Mutating a minibinder against a HicB family antitoxin

The target is a HicB family antitoxin from a type II toxin-antitoxin system of a Saprospiraceae bacterium. Its binding site pairs strands bearing aromatic and other nonpolar side chains with a helix that mixes charged and hydrophobic ones.

The target sequence, possibly one domain of the protein: MVSQSDEILFTAHIKFDKASEMYYGYLPNLPAAQTFALNLDELYKNLNEVLNLCLEELSAEEISNAQSHFIGTALLRVKK

The starting minibinder, 82 residues long: SAMREYLEELVRELREQAEAKIDAGEEPSRLLAPRYANAASALAALDEDKRPLADRIREIREDKNLTPKEKVEEAEEAIAEN

Here is the predicted structure of the unmutated complex.
């Protein structure tokens, strides 16, 4: 990853739904930026498009709040 | 399926929001229109014989010459034709 002072970063969560065979993705800090696709290349393209539209509507403070503070992910198991 | 039911409800909700704006004489937001098109295209893509419809809706979403209102209306028209 190349770090530049004018880049802003967003975390995307990407999932594959086996039953529908559909990929779905969203930004946890900006859930309205959600999209779907049959393959990952299209999903990334769709996410980029929706994110850019969100950025056109957001204030600087909202953008700052939606940026990634990501430090990792984990799966938690809960037995019923 | 759970994904189909989710997408059906999402499409309905987004269509209602967009139509409410149009009926009030307002432009749907630049975010609302592509969210509707994304959901509608995904719903169509769940059926293989509706793949051309899904592709058409995606083209409408990506068309930079269309206003948000036009994107909603053209997507609705494409859906009605299939």
């Amino acid at each position: 990853m190349v770090s530049q002072s004018d880049e802003i970063l967003f975390t995307a969560h990407i999932k594959f739904d086996k039953a529908s065979e559909m990929y779905y993705g969203y930004l946890p800090n900006l859930p309205a930026a959600q999209t779907f696709a049959l393959n990952l290349d299209e999903l990334y393209k769709n996410l980029n498009e929706v994110l850019n539209l969100c950025l056109e509507e957001l204030s600087a403070e909202e953008i700052s709040n939606a940026q990634s503070h990501f430090i990792g992910t984990a799966l938690l198991r809960v037995k019923k | 399926s759970a994904m189909r039911e989710y997408l059906e409800e999402l499409v309905r909700e987004l269509r209602e929001q967009a139509e409410a704006k149009i009926d009030a004489g307002e432009e749907p937001s630049r975010l609302l229109a592509p969210r509707y098109a994304n959901a509608a295209s995904a719903l169509a893509a769940l059926d293989e014989d509706k793949r051309p419809l899904a592709d058409r809706i995606r083209e409408i979403r990506e068309d930079k010459n269309l206003t948000p209102k036009e994107k909603v209306e053209e997507a609705e028209e494409a859906i009605a034709e299939n």

The binder's first helix gathers around target Phe36, its second spans the target's strands and helix, and its third offers charged side chains to target Lys45 and Glu49. All structures and binding effects described here are computed, and none has been tested by experiment.

The first mutant changes binder Arg35 to Gly and Glu62 to Asp, and predicted binding is greatly reduced. Arg35, in the second helix, rests against target Ala32, while Glu62, in the third, forms a salt bridge with target Lys45. The mutant has no reliable modeled pose, but glycine may both remove packing and loosen the helix.

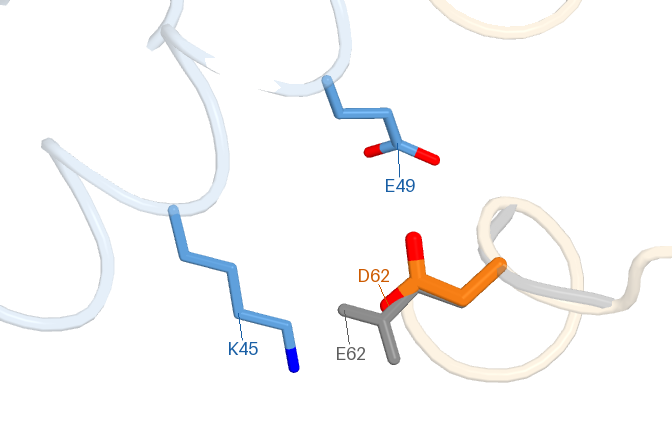
Binder Glu62 to Asp, overlaid on the earlier pose, with the old side chain gray, the new one orange, and target Lys45 and Glu49 blue. Each close-up shows one of several predicted models, with close polar atoms joined by dashes; a bond that most other predictions lack is treated as absent in the text.

Changing binder Leu7 to Phe and Leu31 to Val sharply decreases predicted affinity. The leucines contact target Phe36 and Cys54, respectively. Phenylalanine may crowd the first contact, or the shorter valine may fall short of the second, though the new arrangement is uncertain.

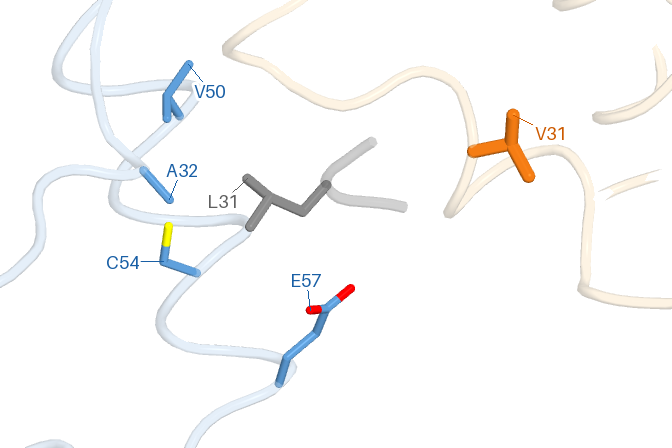
Binder Leu31 to Val, overlaid on the earlier pose, near target Val50, Cys54 and Glu57.

With Arg30 to His and Ala45 to Ile, the design is a poorer predicted binder. Binder Arg30 lies against target Leu53 and pairs with Glu56, while binder Ala45 meets target Leu38. Histidine, shorter and mostly neutral, probably gives up the salt bridge, but no dependable pose confirms this.

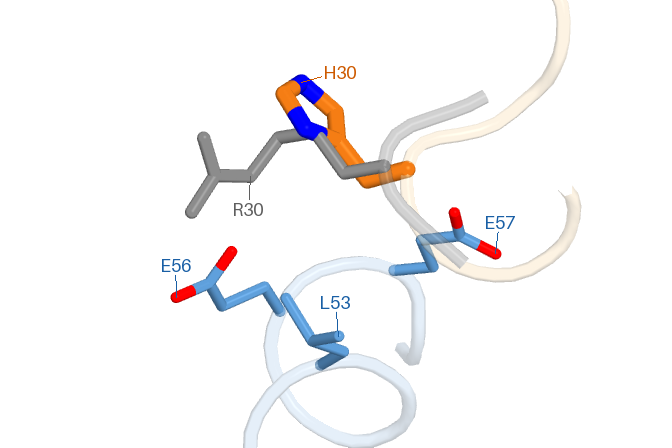
Binder Arg30 to His beside target Leu53, Glu56 and Glu57.

Mutating binder Leu7 to Ile and Ala42 to Asp is expected to hurt badly. Both original residues touch target Phe36, and Ala42 also meets target Met22. The new contacts are unresolved, but burying a carboxylate in this nonpolar patch is likely costly, and isoleucine branches differently from leucine.

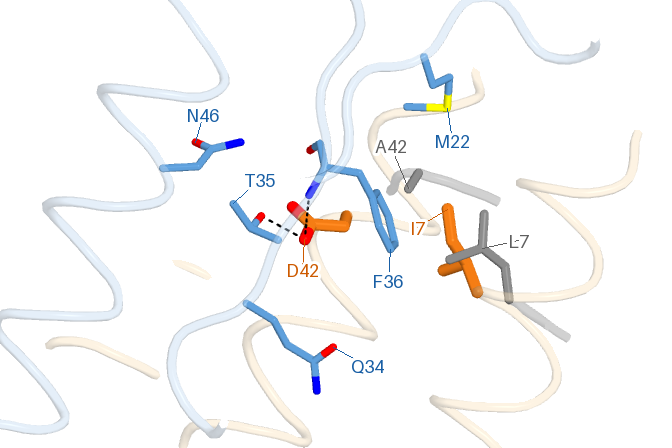
Binder Ala42 to Asp and Leu7 to Ile near target Met22, Thr35 and Phe36.

Next come binder Leu7 to Tyr and Leu46 to Met, which reduce predicted binding. The leucines cover target Phe36 and Met22, respectively. Their shape may suit these surfaces better than a bulky ring or a flexible chain, although the mutant cannot be placed with confidence.

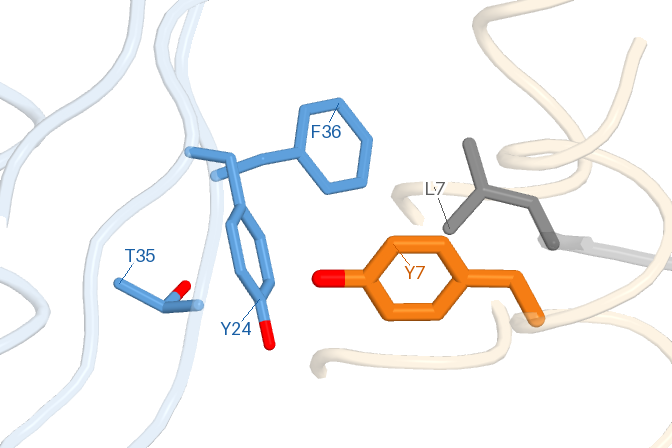
Binder Leu7 to Tyr with target Tyr24, Thr35 and Phe36.

Changing binder Asn38 to Asp and Ile79 to Val improves predicted binding. In the second helix, Asp38 keeps asparagine's hydrogen bond to target Thr35, and a charged acceptor may strengthen it. Position 79, in the fourth helix, has no steady target contact before or after, and binder Arg61 loses its hydrogen bond to target Asn46. Neither mutation can be credited alone, and both carry forward in the best design so far.

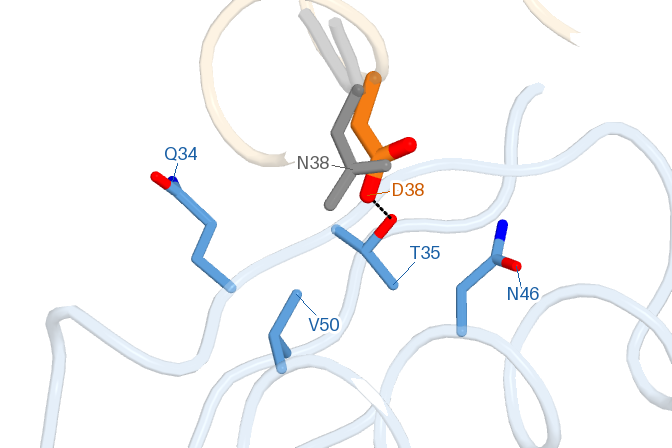
Binder Asn38 to Asp among target Gln34, Thr35, Asn46 and Val50.

On this background, binder Asp38 to Glu and Leu46 to Lys cause a large drop in predicted affinity. No trustworthy pose emerges. Glutamate's extra length may misalign the hydrogen bond to target Thr35, while lysine brings a charge to what was a hydrophobic contact with target Met22.

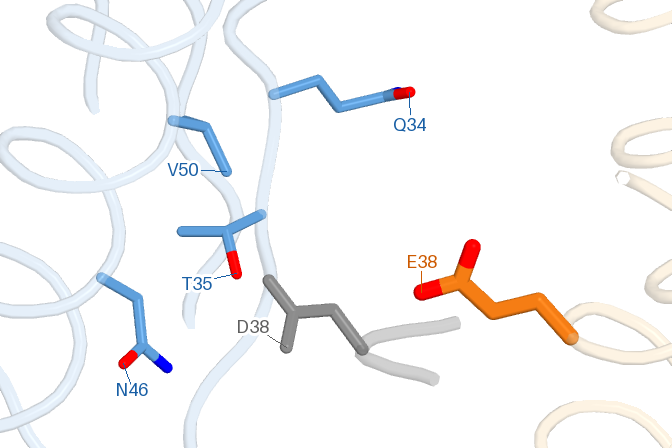
Binder Asp38 to Glu, overlaid on the earlier pose, near target Thr35 and Asn46.

The pairing of binder Leu46 to Asn with Glu62 to Tyr is expected to hurt. Small, polar asparagine seems a poor substitute for leucine against target Met22, and tyrosine cannot keep the salt bridge to target Lys45. Where the new side chains settle is unclear.

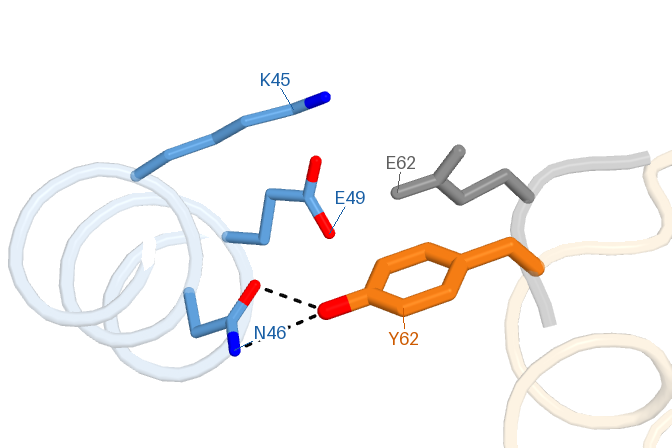
Binder Glu62 to Tyr beside target Lys45, Asn46 and Glu49.

A mutant carrying Leu31 to Met and Ala42 to Ile is a much poorer predicted binder. In the best design so far, Leu31 nestles among target Val50, Leu53, Cys54 and Glu57, and Ala42 sits against target Met22 and Phe36. Both replacements stay nonpolar, which suggests a problem of shape, though there is no reliable pose to check.

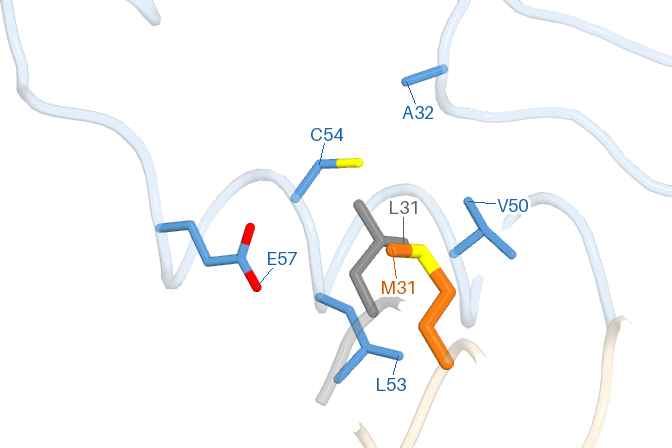
Binder Leu31 to Met among target Val50, Leu53, Cys54 and Glu57.

Predicted binding falls steeply with binder Tyr6 to His and Arg35 to Asn. Tyr6 hydrogen bonds to target Gln34 and leans on Phe36, while Arg35 touches target Ala32 and bonds to its backbone. The mutant's placement is uncertain, but the shorter replacements may not reach these partners.

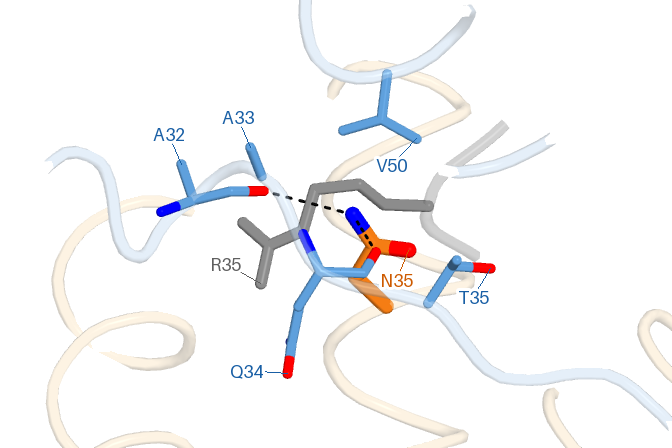
Binder Arg35 to Asn near target Ala32, Ala33 and Gln34.

Changing binder Asp38 to Arg and Arg58 to Ile greatly decreases predicted affinity. Arg58 only grazes target Glu42, whereas Asp38 bonds to target Thr35. Replacing that short acceptor with a long, positive side chain is a plausible cause, although the altered interface is unresolved.

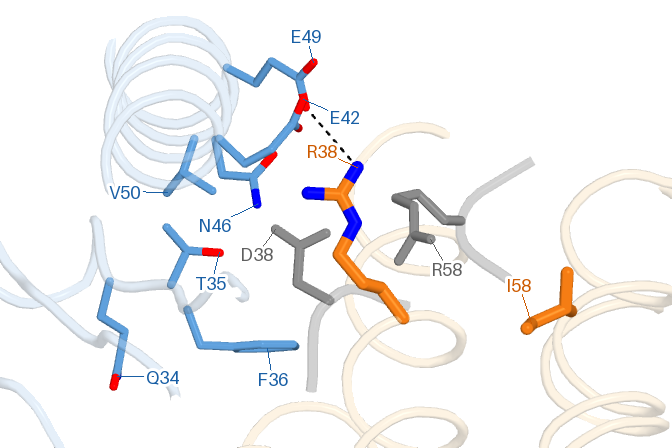
Binder Asp38 to Arg and Arg58 to Ile with target Thr35, Phe36, Glu42 and Asn46.

Binder Ala39 to Val together with Arg61 to Glu is expected to hurt considerably. Ala39 lightly brushes target Phe36, and Arg61 forms a salt bridge with target Glu49. Valine might crowd the ring, and glutamate might repel Glu49, but no dependable pose distinguishes these explanations.

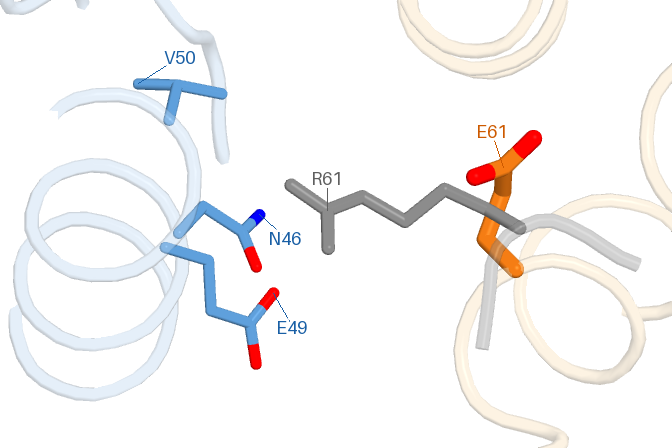
Binder Arg61 to Glu, overlaid on the earlier pose, near target Asn46, Glu49 and Val50.

Mutating binder Pro34 to Trp and Asn65 to Arg greatly increases predicted affinity. Pro34, in the second helix, only skims target Leu53. Trp34 spreads across target Thr35, Asn46, Glu49, Val50 and Leu53 and hydrogen bonds to Glu49. Its broad ring, with one polar nitrogen, appears to fill a partly polar space between strand and helix.

Binder Asp38 also gains packing against target Thr35, as does binder Arg51 against target Leu38, while binder Arg61 trades its salt bridge with target Glu49 for a hydrogen bond to Asn46. Loop position 65 has no steady target contact either way, so tryptophan is the likelier contributor, though it is not tested alone. Both mutations join the best design so far.

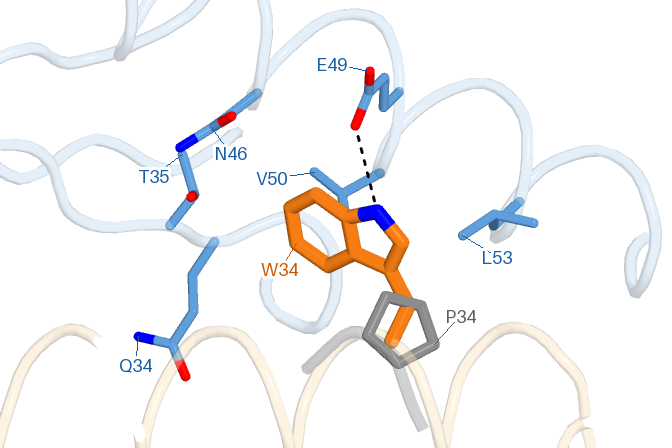
Binder Pro34 to Trp among target Thr35, Asn46, Glu49, Val50 and Leu53.

With binder Arg30 to Ile and Ala42 to Trp, predicted binding is essentially unchanged. Ile30 still touches target Leu53 but loses the salt bridge to Glu56. Trp42 retains target Met22 and Phe36, reaches Ala37, Leu38 and Glu42, and bonds to the Phe36 backbone. Binder Tyr6 and Leu10 gain contacts, while Trp34, Asp38 and Arg51 lose some packing. Gains and losses may cancel, and the mutations are not kept.

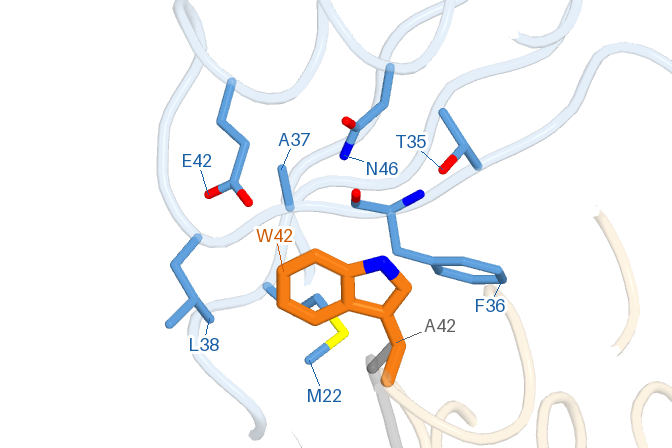
Binder Ala42 to Trp with target Met22, Phe36, Ala37, Leu38 and Glu42.

Changing binder Ala45 to Gly and Glu62 to Ala leaves predicted affinity about the same. Light contacts with target Met22 and Leu38 disappear, along with the salt bridge to target Lys45 and binder Arg51's packing against Leu38. These interactions seem dispensable, which points to Arg35 and Leu46 in the earlier mutants involving Glu62. Neither mutation carries forward.

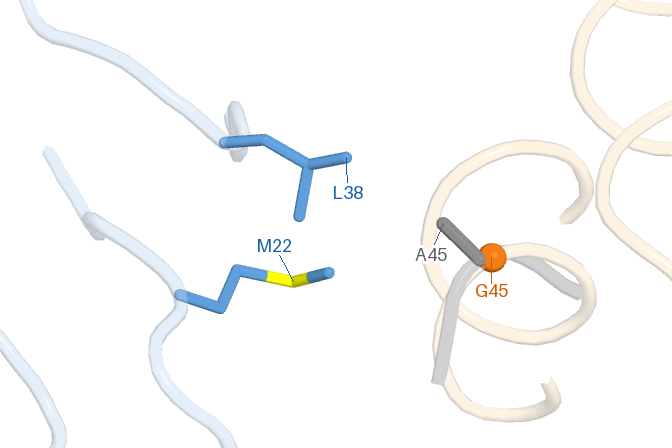
Binder Ala45 to Gly beside target Met22 and Leu38.

Binder Arg61 to Gln and Glu62 to Gln give a comparable predicted binder. Position 61 loses its hydrogen bond to target Asn46 but also sheds a positive charge near target Lys45. Position 62 exchanges its salt bridge for a hydrogen bond to target Glu49, and binder Arg58 gains one to the target Phe36 backbone. These polar contacts appear interchangeable, and the mutations are not adopted.

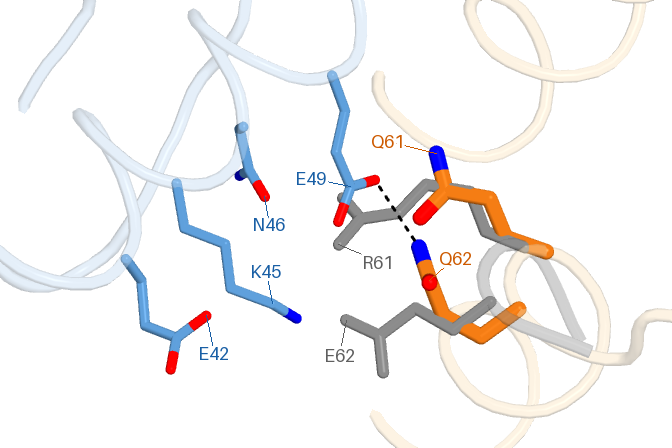
Binder Arg61 to Gln and Glu62 to Gln near target Glu42, Lys45, Asn46 and Glu49.

The best design overall combines Pro34 to Trp, Asn38 to Asp, Asn65 to Arg and Ile79 to Val. It is a far better predicted binder than the start, with a confidently modeled interface.

Its sequence: SAMREYLEELVRELREQAEAKIDAGEEPSRLLAWRYADAASALAALDEDKRPLADRIREIREDKRLTPKEKVEEAEEAVAEN

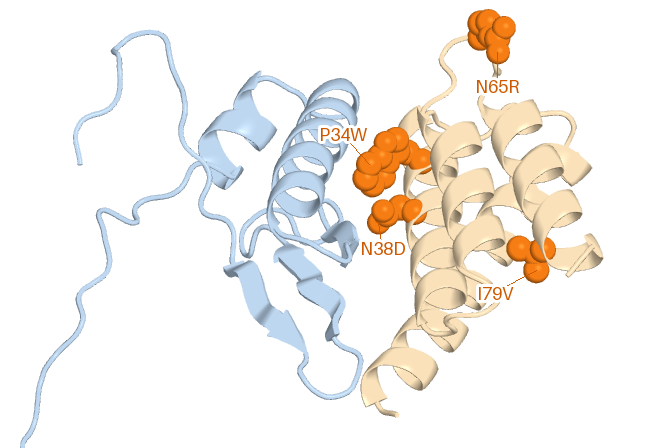
The final complex, with the target pale blue, the binder pale orange, and side chains that differ from the start as orange spheres.

For this target, the predictions favor a second binder helix with tryptophan at 34, bridging the target's strand and helix, and a short hydrogen bond acceptor, preferably aspartate, at 38 facing target Thr35. They favor keeping binder Tyr6 and Leu7 against target Phe36, Leu31 against target Leu53 and Cys54, Leu46 against target Met22, and the long Arg35 reaching target Ala32 and Gln34. Because the mutations come in pairs, each preference is an inference.

Binder positions 30, 45, 61 and 62 tolerate some uncharged replacements, and position 42 can hold alanine or tryptophan, although mutants with aspartate or isoleucine there fare poorly. The predictions argue against charges facing the target's Met22 and Phe36 patch, longer side chains at binder position 38, shorter ones at 35, and a negative charge at 61 beside target Glu49.